Biochemist: The target is a spore cortex-lytic enzyme from Bacillota, or possibly one domain of it. Its sequence is MPKRIKPWLSVFLCIGCFGLLGGEYVSHAANAGKSSHGFTANDIRMMAQAVYGEARGEPYVGQVAIAAVILNRLESEQFPNTVSGVIFQPGAFTAVADGQIWLKPNETAKKAVMDAINGWDPTGNCLYYFNPATATSKWIWSRPQVKRIGKHIFCK

The starting design, a 63-residue minibinder, is QDEDLGNYQMFLTWLVAKAKINPKYKKFLDDFLRDNGAKSVKQLNYDQQEEIFEEFKEAFLLQ

Co-folded model of the target and the binder:
């Protein structure tokens, strides 16, 4: 009995890429007792794991962009207000669905997270992104597109 | 160590949820709990949490 009616069940697919430097400072800031921007060391590690799992093959600016999207969602009332809530929101990140998020992030991903935390938002306050080569959601295609970074279109 | 503990606890929450729909993950989790004398992930100590995390990566991600 095939149920061909399930076109897709809730796909907030968010995929991204690309990076610069940072590793030691991310760890140092995370271990200072209080994070320098209200993030715990675990929050910063989880963001780096998400960026690594989503975007390790993308340009550095694209990795910063994915980190910036996470931060922009944290600031939006439309999304959960914790890092883990944003990252583990159902359908939000492919790396969560397939378990790639549990791989150890490289220094590039850690640096990209710190650059975003320190204010670099290459997306211009975007809340979403998608890969136009693979995305099938009519909803995401209809969002106001802001820019393309690597394989991804960032949108509002 | 506290950062690692938070990561292990988030991983275990994720694994428990995935085990509900992935039979290979369920078997892995059930076998680990049984082999360690635990009825749930909440009974695992820090060393056991590190062990299941590393074993999961080896079994499913680092192939």
């Amino acid at each position: 009995m095939p149920k061909r009616i399930k076109p897709w069940l809730s796909v907030f697919l968010c995929i991204g890429c690309f990076g610069l430097l940072g590793g030691e400072y991310v760890s140092h800031a995370a271990n200072a007792g209080k994070s320098s921007h209200g993030f715990t060391a675990n929050d910063i590690r989880m963001m780096a794991q998400a960026v690594y799992g989503e975007a390790r093959g993308e340009p550095y600016v694209g990795q910063v962009a994915i980190a910036a999207v996470i931060l922009n969602r944290l600031e939006s009332e439309q999304f959960p207000n914790t890092v883990s809530g944003v990252i583990f929101q159902p359908g939000a990140f492919t790396a969560v669905a397939d378990g790639q998020i549990w791989l150890k992030p490289n220094e590039t991903a850690k640096k990209a997270v710190m650059d975003a935390i320190n204010g670099w938002d290459p997306t211009g306050n975007c809340l979403y992104y998608f890969n136009p080569a693979t995305a099938t959601s009519k909803w995401i295609w209809s969002r106001p597109q802001v820019k393309r970074i690597g394989k991804h279109i960032f949108c509002k | 160590q506290d950062e690692d503990l938070g990561n292990y606890q988030m991983f275990l929450t994720w694994l428990v949820a995935k085990a509900k729909i992935n039979p290979k993950y369920k078997k892995f989790l059930d076998d680990f709990l049984r082999d360690n004398g635990a009825k749930s992930v909440k009974q695992l100590n820090y060393d056991q949490q590190e062990e299941i995390f590393e074993e999961f990566k080896e079994a499913f991600l680092l192939q």

Where does it sit?

Structural biologist: On a mostly helical surface that includes the target's Arg45, Met46, Gln49, Phe88 and the stretch from Val96 to Leu103, which the binder meets with its first and third helices. All structures and effects on binding here are computational predictions, not measurements. Each candidate is compared with the best design so far, the reference.

Biochemist: The first substitution is F11E. In helix 1, the binder's Phe11 rests against the target's Trp102. What happens?

Structural biologist: It is expected to reduce affinity sharply. The binder can no longer be placed reliably, so the glutamate's contacts are unknown. A small charged group is probably a poor replacement for a broad ring beside tryptophan.

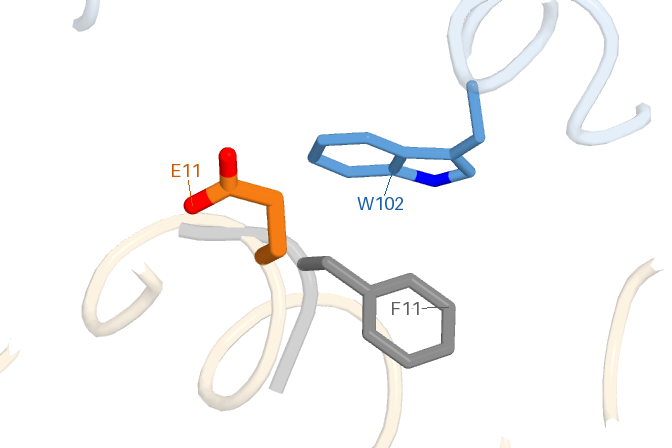
F11E, overlaid on the reference pose near Trp102, with the old side chain gray, the new one orange and target residues blue. These views use one predicted model apiece and draw its polar contacts as dashes; the text follows the consensus of the predictions, so the two can differ.

Biochemist: What about L61A? The binder's Leu61, in helix 3, lies against the target's Gly99 and Leu103.

Structural biologist: A large drop in affinity is predicted. Alanine makes no lasting contact with the target, presumably because a methyl group cannot reach the surface that leucine covers.

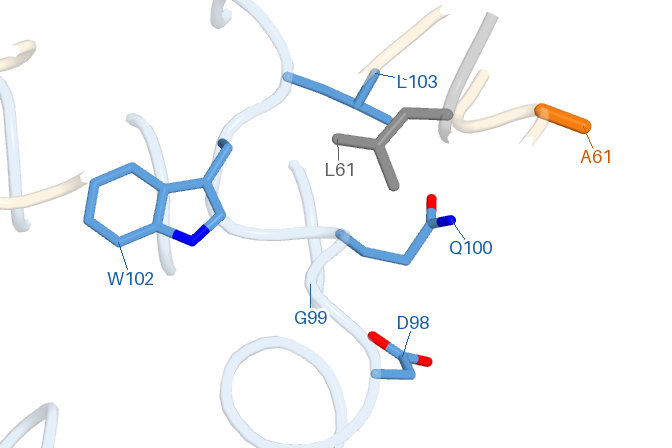
L61A beside target residues Gly99, Trp102 and Leu103.

Biochemist: And F11H, putting another ring where phenylalanine meets the target's Trp102?

Structural biologist: That too is expected to reduce affinity greatly, and the binder's placement is again uncertain. Histidine is smaller and more polar, which suggests that aromatic character alone is not enough.

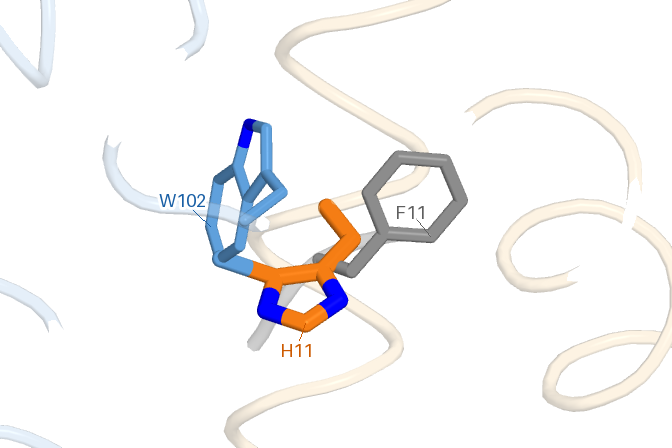
F11H with the target's Trp102.

Biochemist: How does F11P fare at that same contact with Trp102?

Structural biologist: Predicted affinity falls steeply, with no dependable binding arrangement. Proline removes the aromatic surface and, lacking a backbone NH, may also distort helix 1.

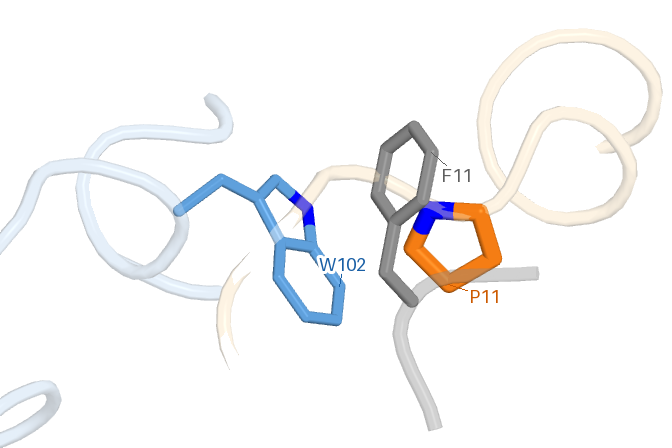
F11P with the target's Trp102.

Biochemist: Next is E3V, near the start of helix 1, where the binder's Glu3 touches the target's Ala41.

Structural biologist: It is expected to reduce affinity. Valine leans on the target's Arg45 instead, while the binder's Asn7 stops packing against that arginine. Valine's weak preference for helices could contribute, but the contacts do not settle the cause.

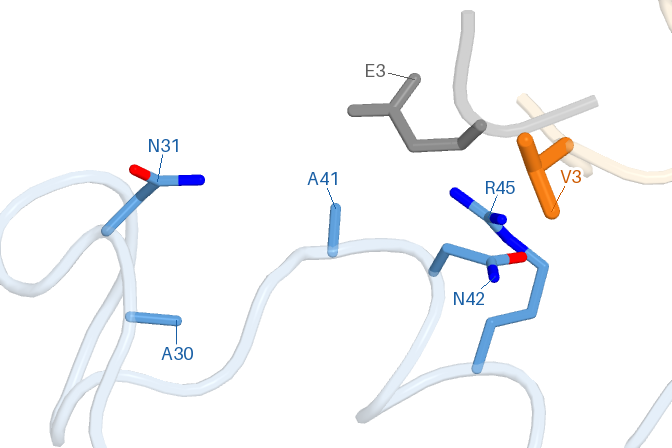
E3V near target residues Ala41, Asn42 and Arg45.

Biochemist: The binder's Lys57, in helix 3, only grazes the target's Trp102. What does K57S do?

Structural biologist: The prediction is weaker binding. Serine has no persistent target contact. The binder's Leu61 gains one with Trp102, and Asn7 loses its packing against the target's Arg45. Lysine's long carbon chain may help cover the edge of the interface.

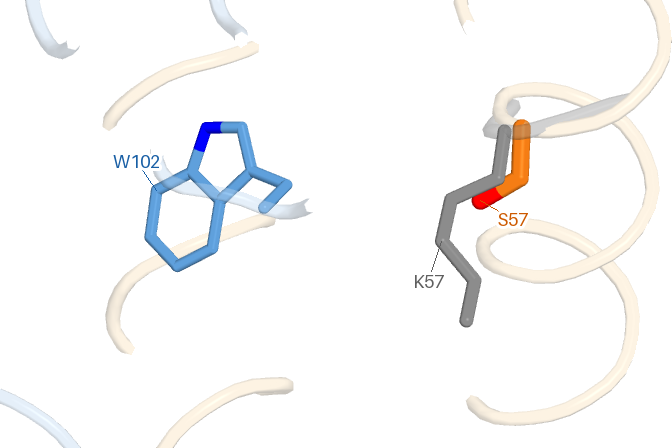
K57S with the target's Trp102.

Biochemist: What if L61M replaces the leucine lying on the target's Gly99 and Leu103?

Structural biologist: That is expected to reduce affinity substantially. Methionine keeps the Gly99 contact but loses Leu103. It is still hydrophobic, so the likely issue is shape: an unbranched chain does not seem to cover both as leucine's fork does.

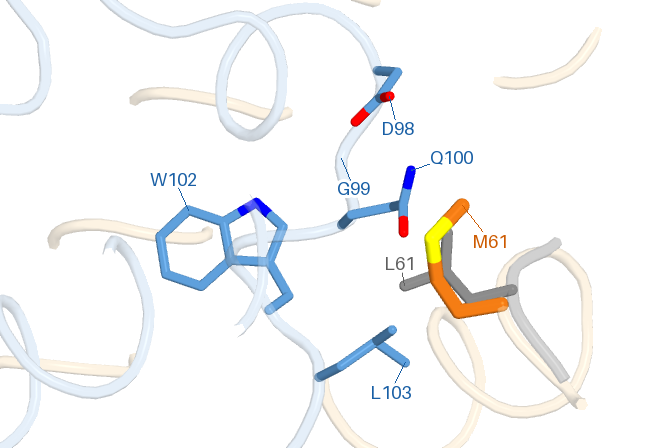
L61M beside target residues Gly99, Trp102 and Leu103.

Biochemist: And L61Q, against the same pair of target residues?

Structural biologist: Modelled affinity is far lower. Glutamine holds no stable contact, and although the binder's Leu62 now touches Gly99, that does not compensate. A polar amide probably suits this nonpolar patch poorly.

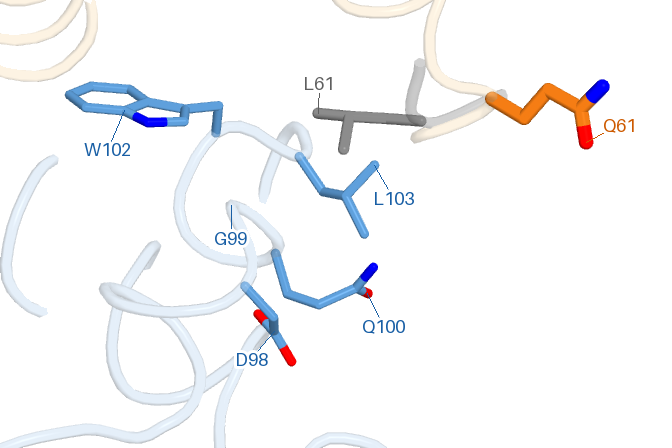
L61Q beside target residues Gly99, Trp102 and Leu103.

Biochemist: Then comes Q49M. This is the binder's own Gln49, in helix 3, which has no regular contact with the target.

Structural biologist: It is expected to enhance affinity, and this candidate becomes the reference. Methionine does not engage the target either, so the contacts leave the gain unexplained; it might steady the binder's fold. The binder's Asn7 stops packing on the target's Arg45 here too, so that loss need not be harmful.

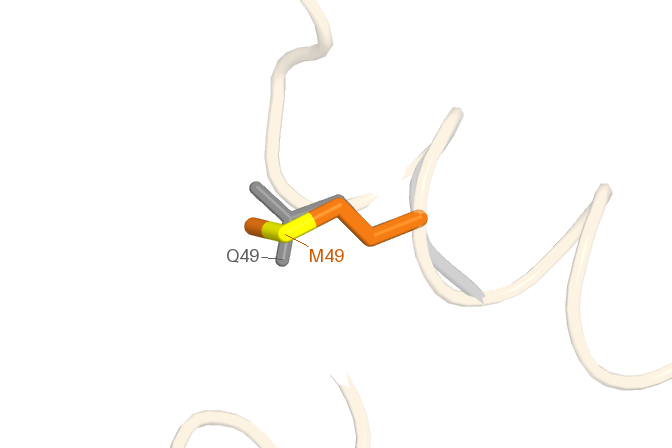
Q49M, with the earlier binder overlaid on the new pose and no target residue close enough to show.

Biochemist: With Met49 in place, what about A59K? The binder's Ala59 is also in helix 3 and clear of the target.

Structural biologist: Predicted affinity is about the same, so the reference stands. Lysine stays clear too, which probably explains why the added charge matters little.

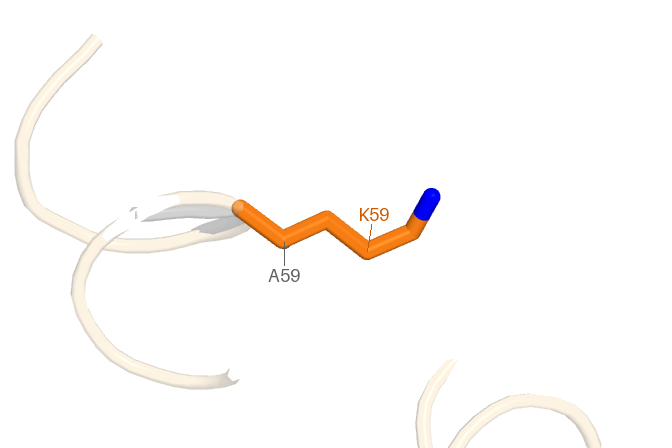
A59K, with no target residue close enough to show.

Biochemist: F53L changes a helix 3 phenylalanine that presses on the target's Trp102. What is the result?

Structural biologist: It is expected to leave affinity essentially unchanged, and is not kept. Leucine only brushes Trp102, but the binder's Asn7 regains the target's Arg45, and Lys57 meets the target's Leu103. Those adjustments may offset the smaller side chain.

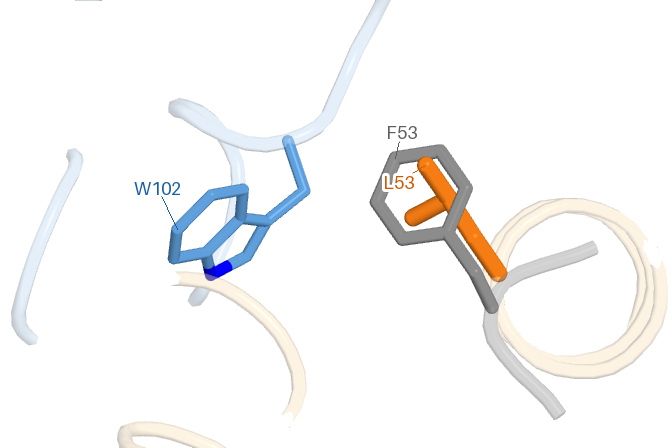
F53L with the target's Trp102.

Biochemist: What about F11I, back where the binder's Phe11 meets Trp102?

Structural biologist: It is expected to reduce affinity by a wide margin. Yet isoleucine still packs on Trp102, and contacts appear elsewhere: the binder's Trp14 with the target's Asp98, Lys57 with Leu103, and a backbone hydrogen bond from Leu61 to Gln100. Contacts alone do not explain the loss. With glutamate, histidine and proline also faring badly, I infer that the position needs phenylalanine's large, flat, nonpolar face.

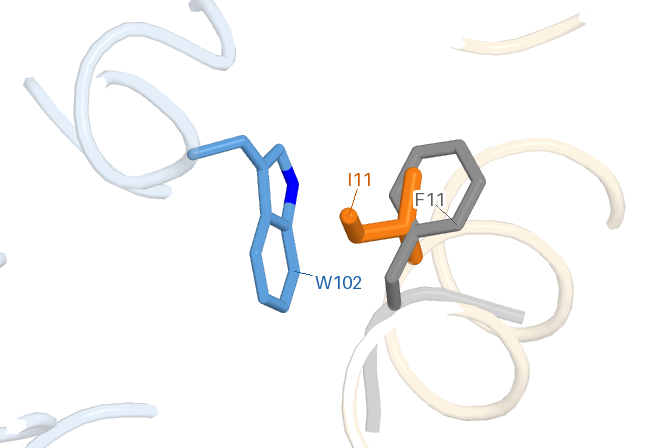
F11I with the target's Trp102.

Biochemist: Now N7K, in helix 1. In the reference, the binder's Asn7 lightly touches the target's Asn42, Arg45, Met46, Gln49 and Trp102.

Structural biologist: Binding is predicted to weaken. Lysine skims Arg45, Gln49 and Trp102, but no longer Asn42 or Met46. A long, positively charged side chain beside the target's arginine may fit less comfortably than a compact neutral amide.

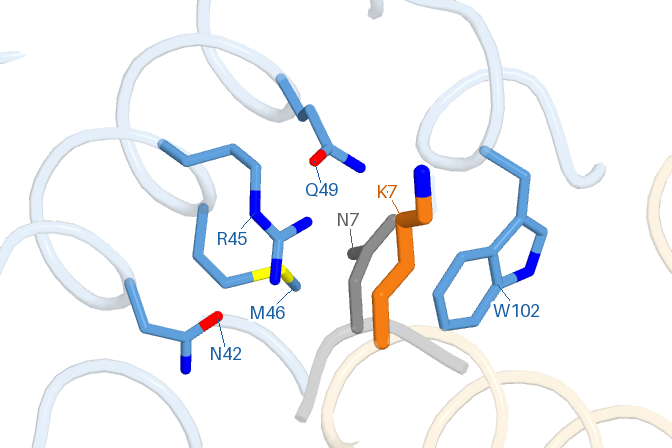
N7K among target residues Asn42, Arg45, Met46, Gln49 and Trp102.

Biochemist: L61M comes up again, now in the binder carrying Met49. Leucine still sits on the target's Gly99 and Leu103.

Structural biologist: Once more it is expected to reduce affinity heavily. Methionine retains only Gly99, as before. The repeat supports the idea that leucine's shape matters in either background.

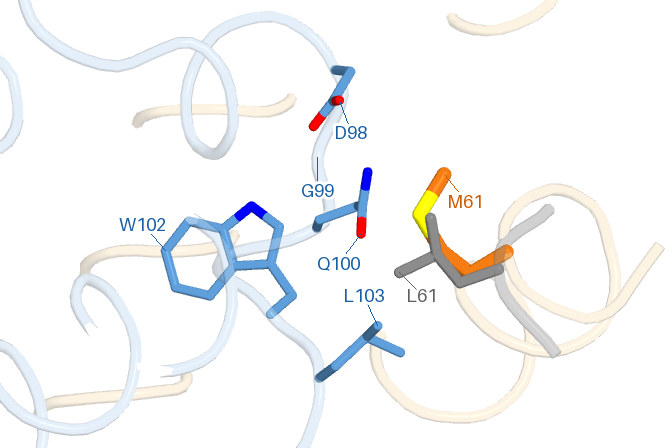
L61M in the Met49 binder, beside target residues Gly99, Trp102 and Leu103.

Biochemist: What does G6Y do? The binder's Gly6, in helix 1, makes only glancing contact with the target's Asn42.

Structural biologist: It is expected to enhance affinity, and joins Met49 in the new reference. Tyrosine settles against Asn42, probably covering surface that glycine leaves open. Replacing a flexible glycine may also firm up the helix.

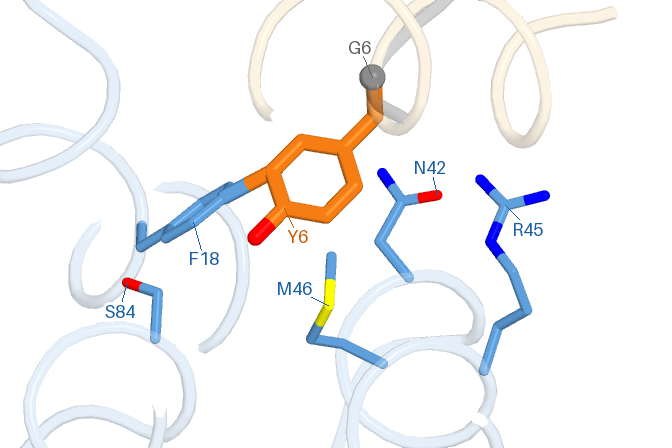
G6Y, with the earlier binder overlaid on the new pose, near target residues Phe18, Asn42, Arg45, Met46 and Ser84.

Biochemist: And Y46S, at a binder tyrosine in helix 3 with no consistent target contact?

Structural biologist: Computed affinity hardly moves, and the reference stays. The binder shifts on the target, but serine makes no lasting contact either, so the ring appears unnecessary for recognition.

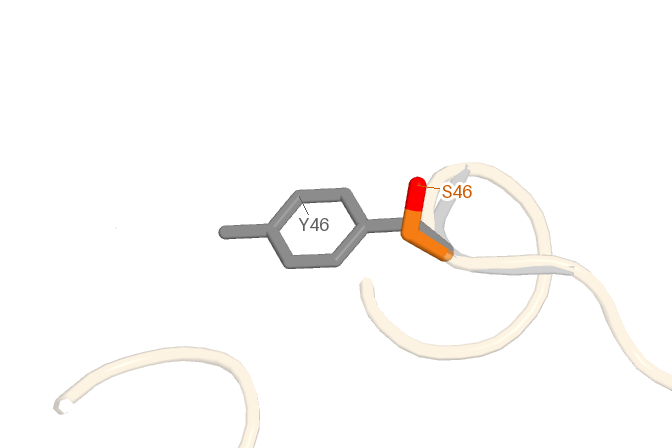
Y46S, with the earlier binder overlaid on the new pose and no target residue close enough to show.

Biochemist: E3R reverses a charge. In this reference, the binder's Glu3 has a backbone hydrogen bond with the target's Arg45.

Structural biologist: No real change in affinity is expected, so Glu3 remains. Arginine preserves that bond, which plausibly does not depend on side-chain charge. The earlier cost of valine may therefore reflect shape or helix preference more than the missing acid.

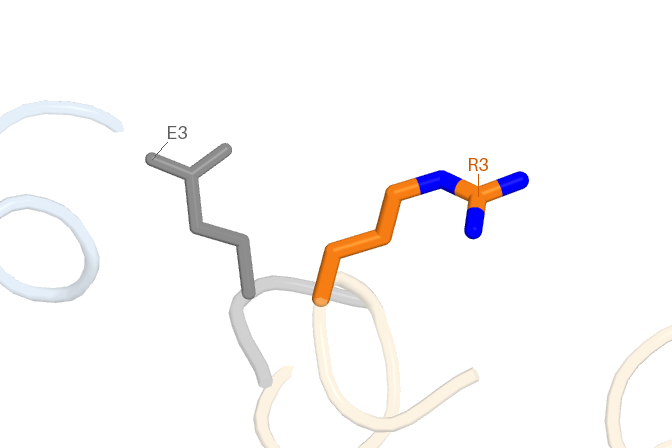
E3R, with the earlier binder overlaid on the new pose and no target residue close enough to show.

Biochemist: What about L5Y? The binder's Leu5 is in helix 1, with no sustained target contact.

Structural biologist: Predicted affinity stays roughly level, and the substitution is not adopted. Tyrosine finds no steady partner here, unlike at position 6. An added ring seems to help only where it can reach the target.

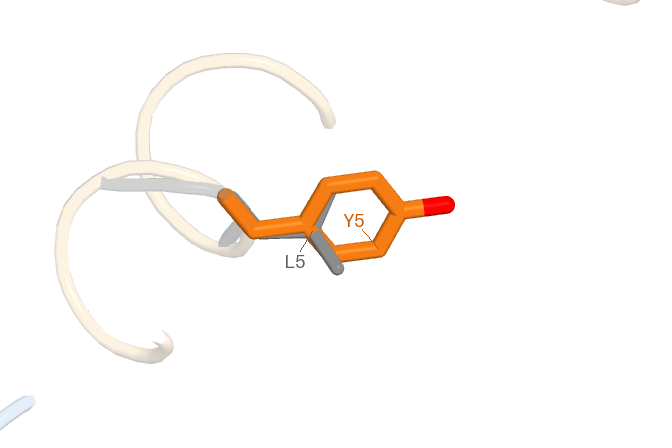
L5Y, with the earlier binder overlaid on the new pose and no target residue close enough to show.

Biochemist: Which design comes out best overall?

Structural biologist: The one carrying G6Y/Q49M. It is expected to enhance affinity greatly over the start, and its interface is modelled with confidence. Its sequence is QDEDLYNYQMFLTWLVAKAKINPKYKKFLDDFLRDNGAKSVKQLNYDQMEEIFEEFKEAFLLQ

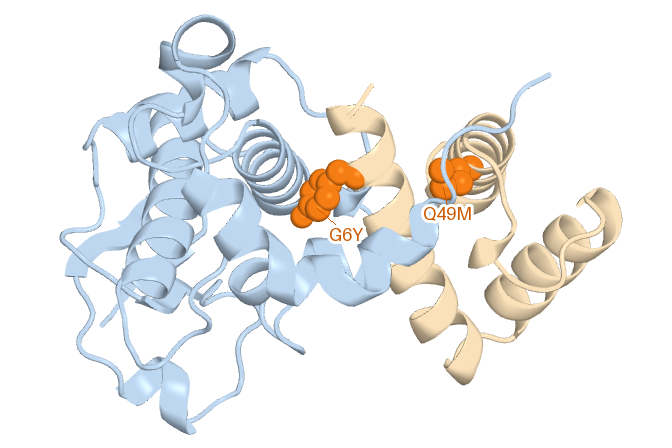
The final complex, with the target pale blue, the binder pale orange and the G6Y/Q49M side chains as orange spheres.

Biochemist: So what does this target want from a binder?

Structural biologist: The predictions favor a hydrophobic cluster around the target's Trp102, supplied by the binder's Met10, Phe11, Trp14 and Phe53. Met10 also reaches the target's Phe18, Met46 and Phe88, and Trp14 lies on Gly99. Trp14 and Lys18 hydrogen-bond to the backbone of the target's Val96 and Ala97, respectively. Met10, Trp14 and Lys18 are never varied, so their importance is inferred from structure alone.

The clearest preferences are for phenylalanine at binder position 11 and leucine at 61, spanning the target's Gly99 and Leu103. Position 53 accepts leucine. Toward the start of helix 1, the predictions favor tyrosine at 6 against the target's Asn42, and asparagine at 7, which hydrogen-bonds to the target's Gln49 in the final design. Nearby, the binder's Asp4 forms a salt bridge with the target's Arg45. Methionine at binder position 49 helps, apparently indirectly, while positions 5, 46 and 59 tolerate the changes tried.

The predictions argue against valine at 3, lysine at 7 and serine at 57, and most strongly against replacing Phe11 or Leu61, even with another hydrophobic side chain.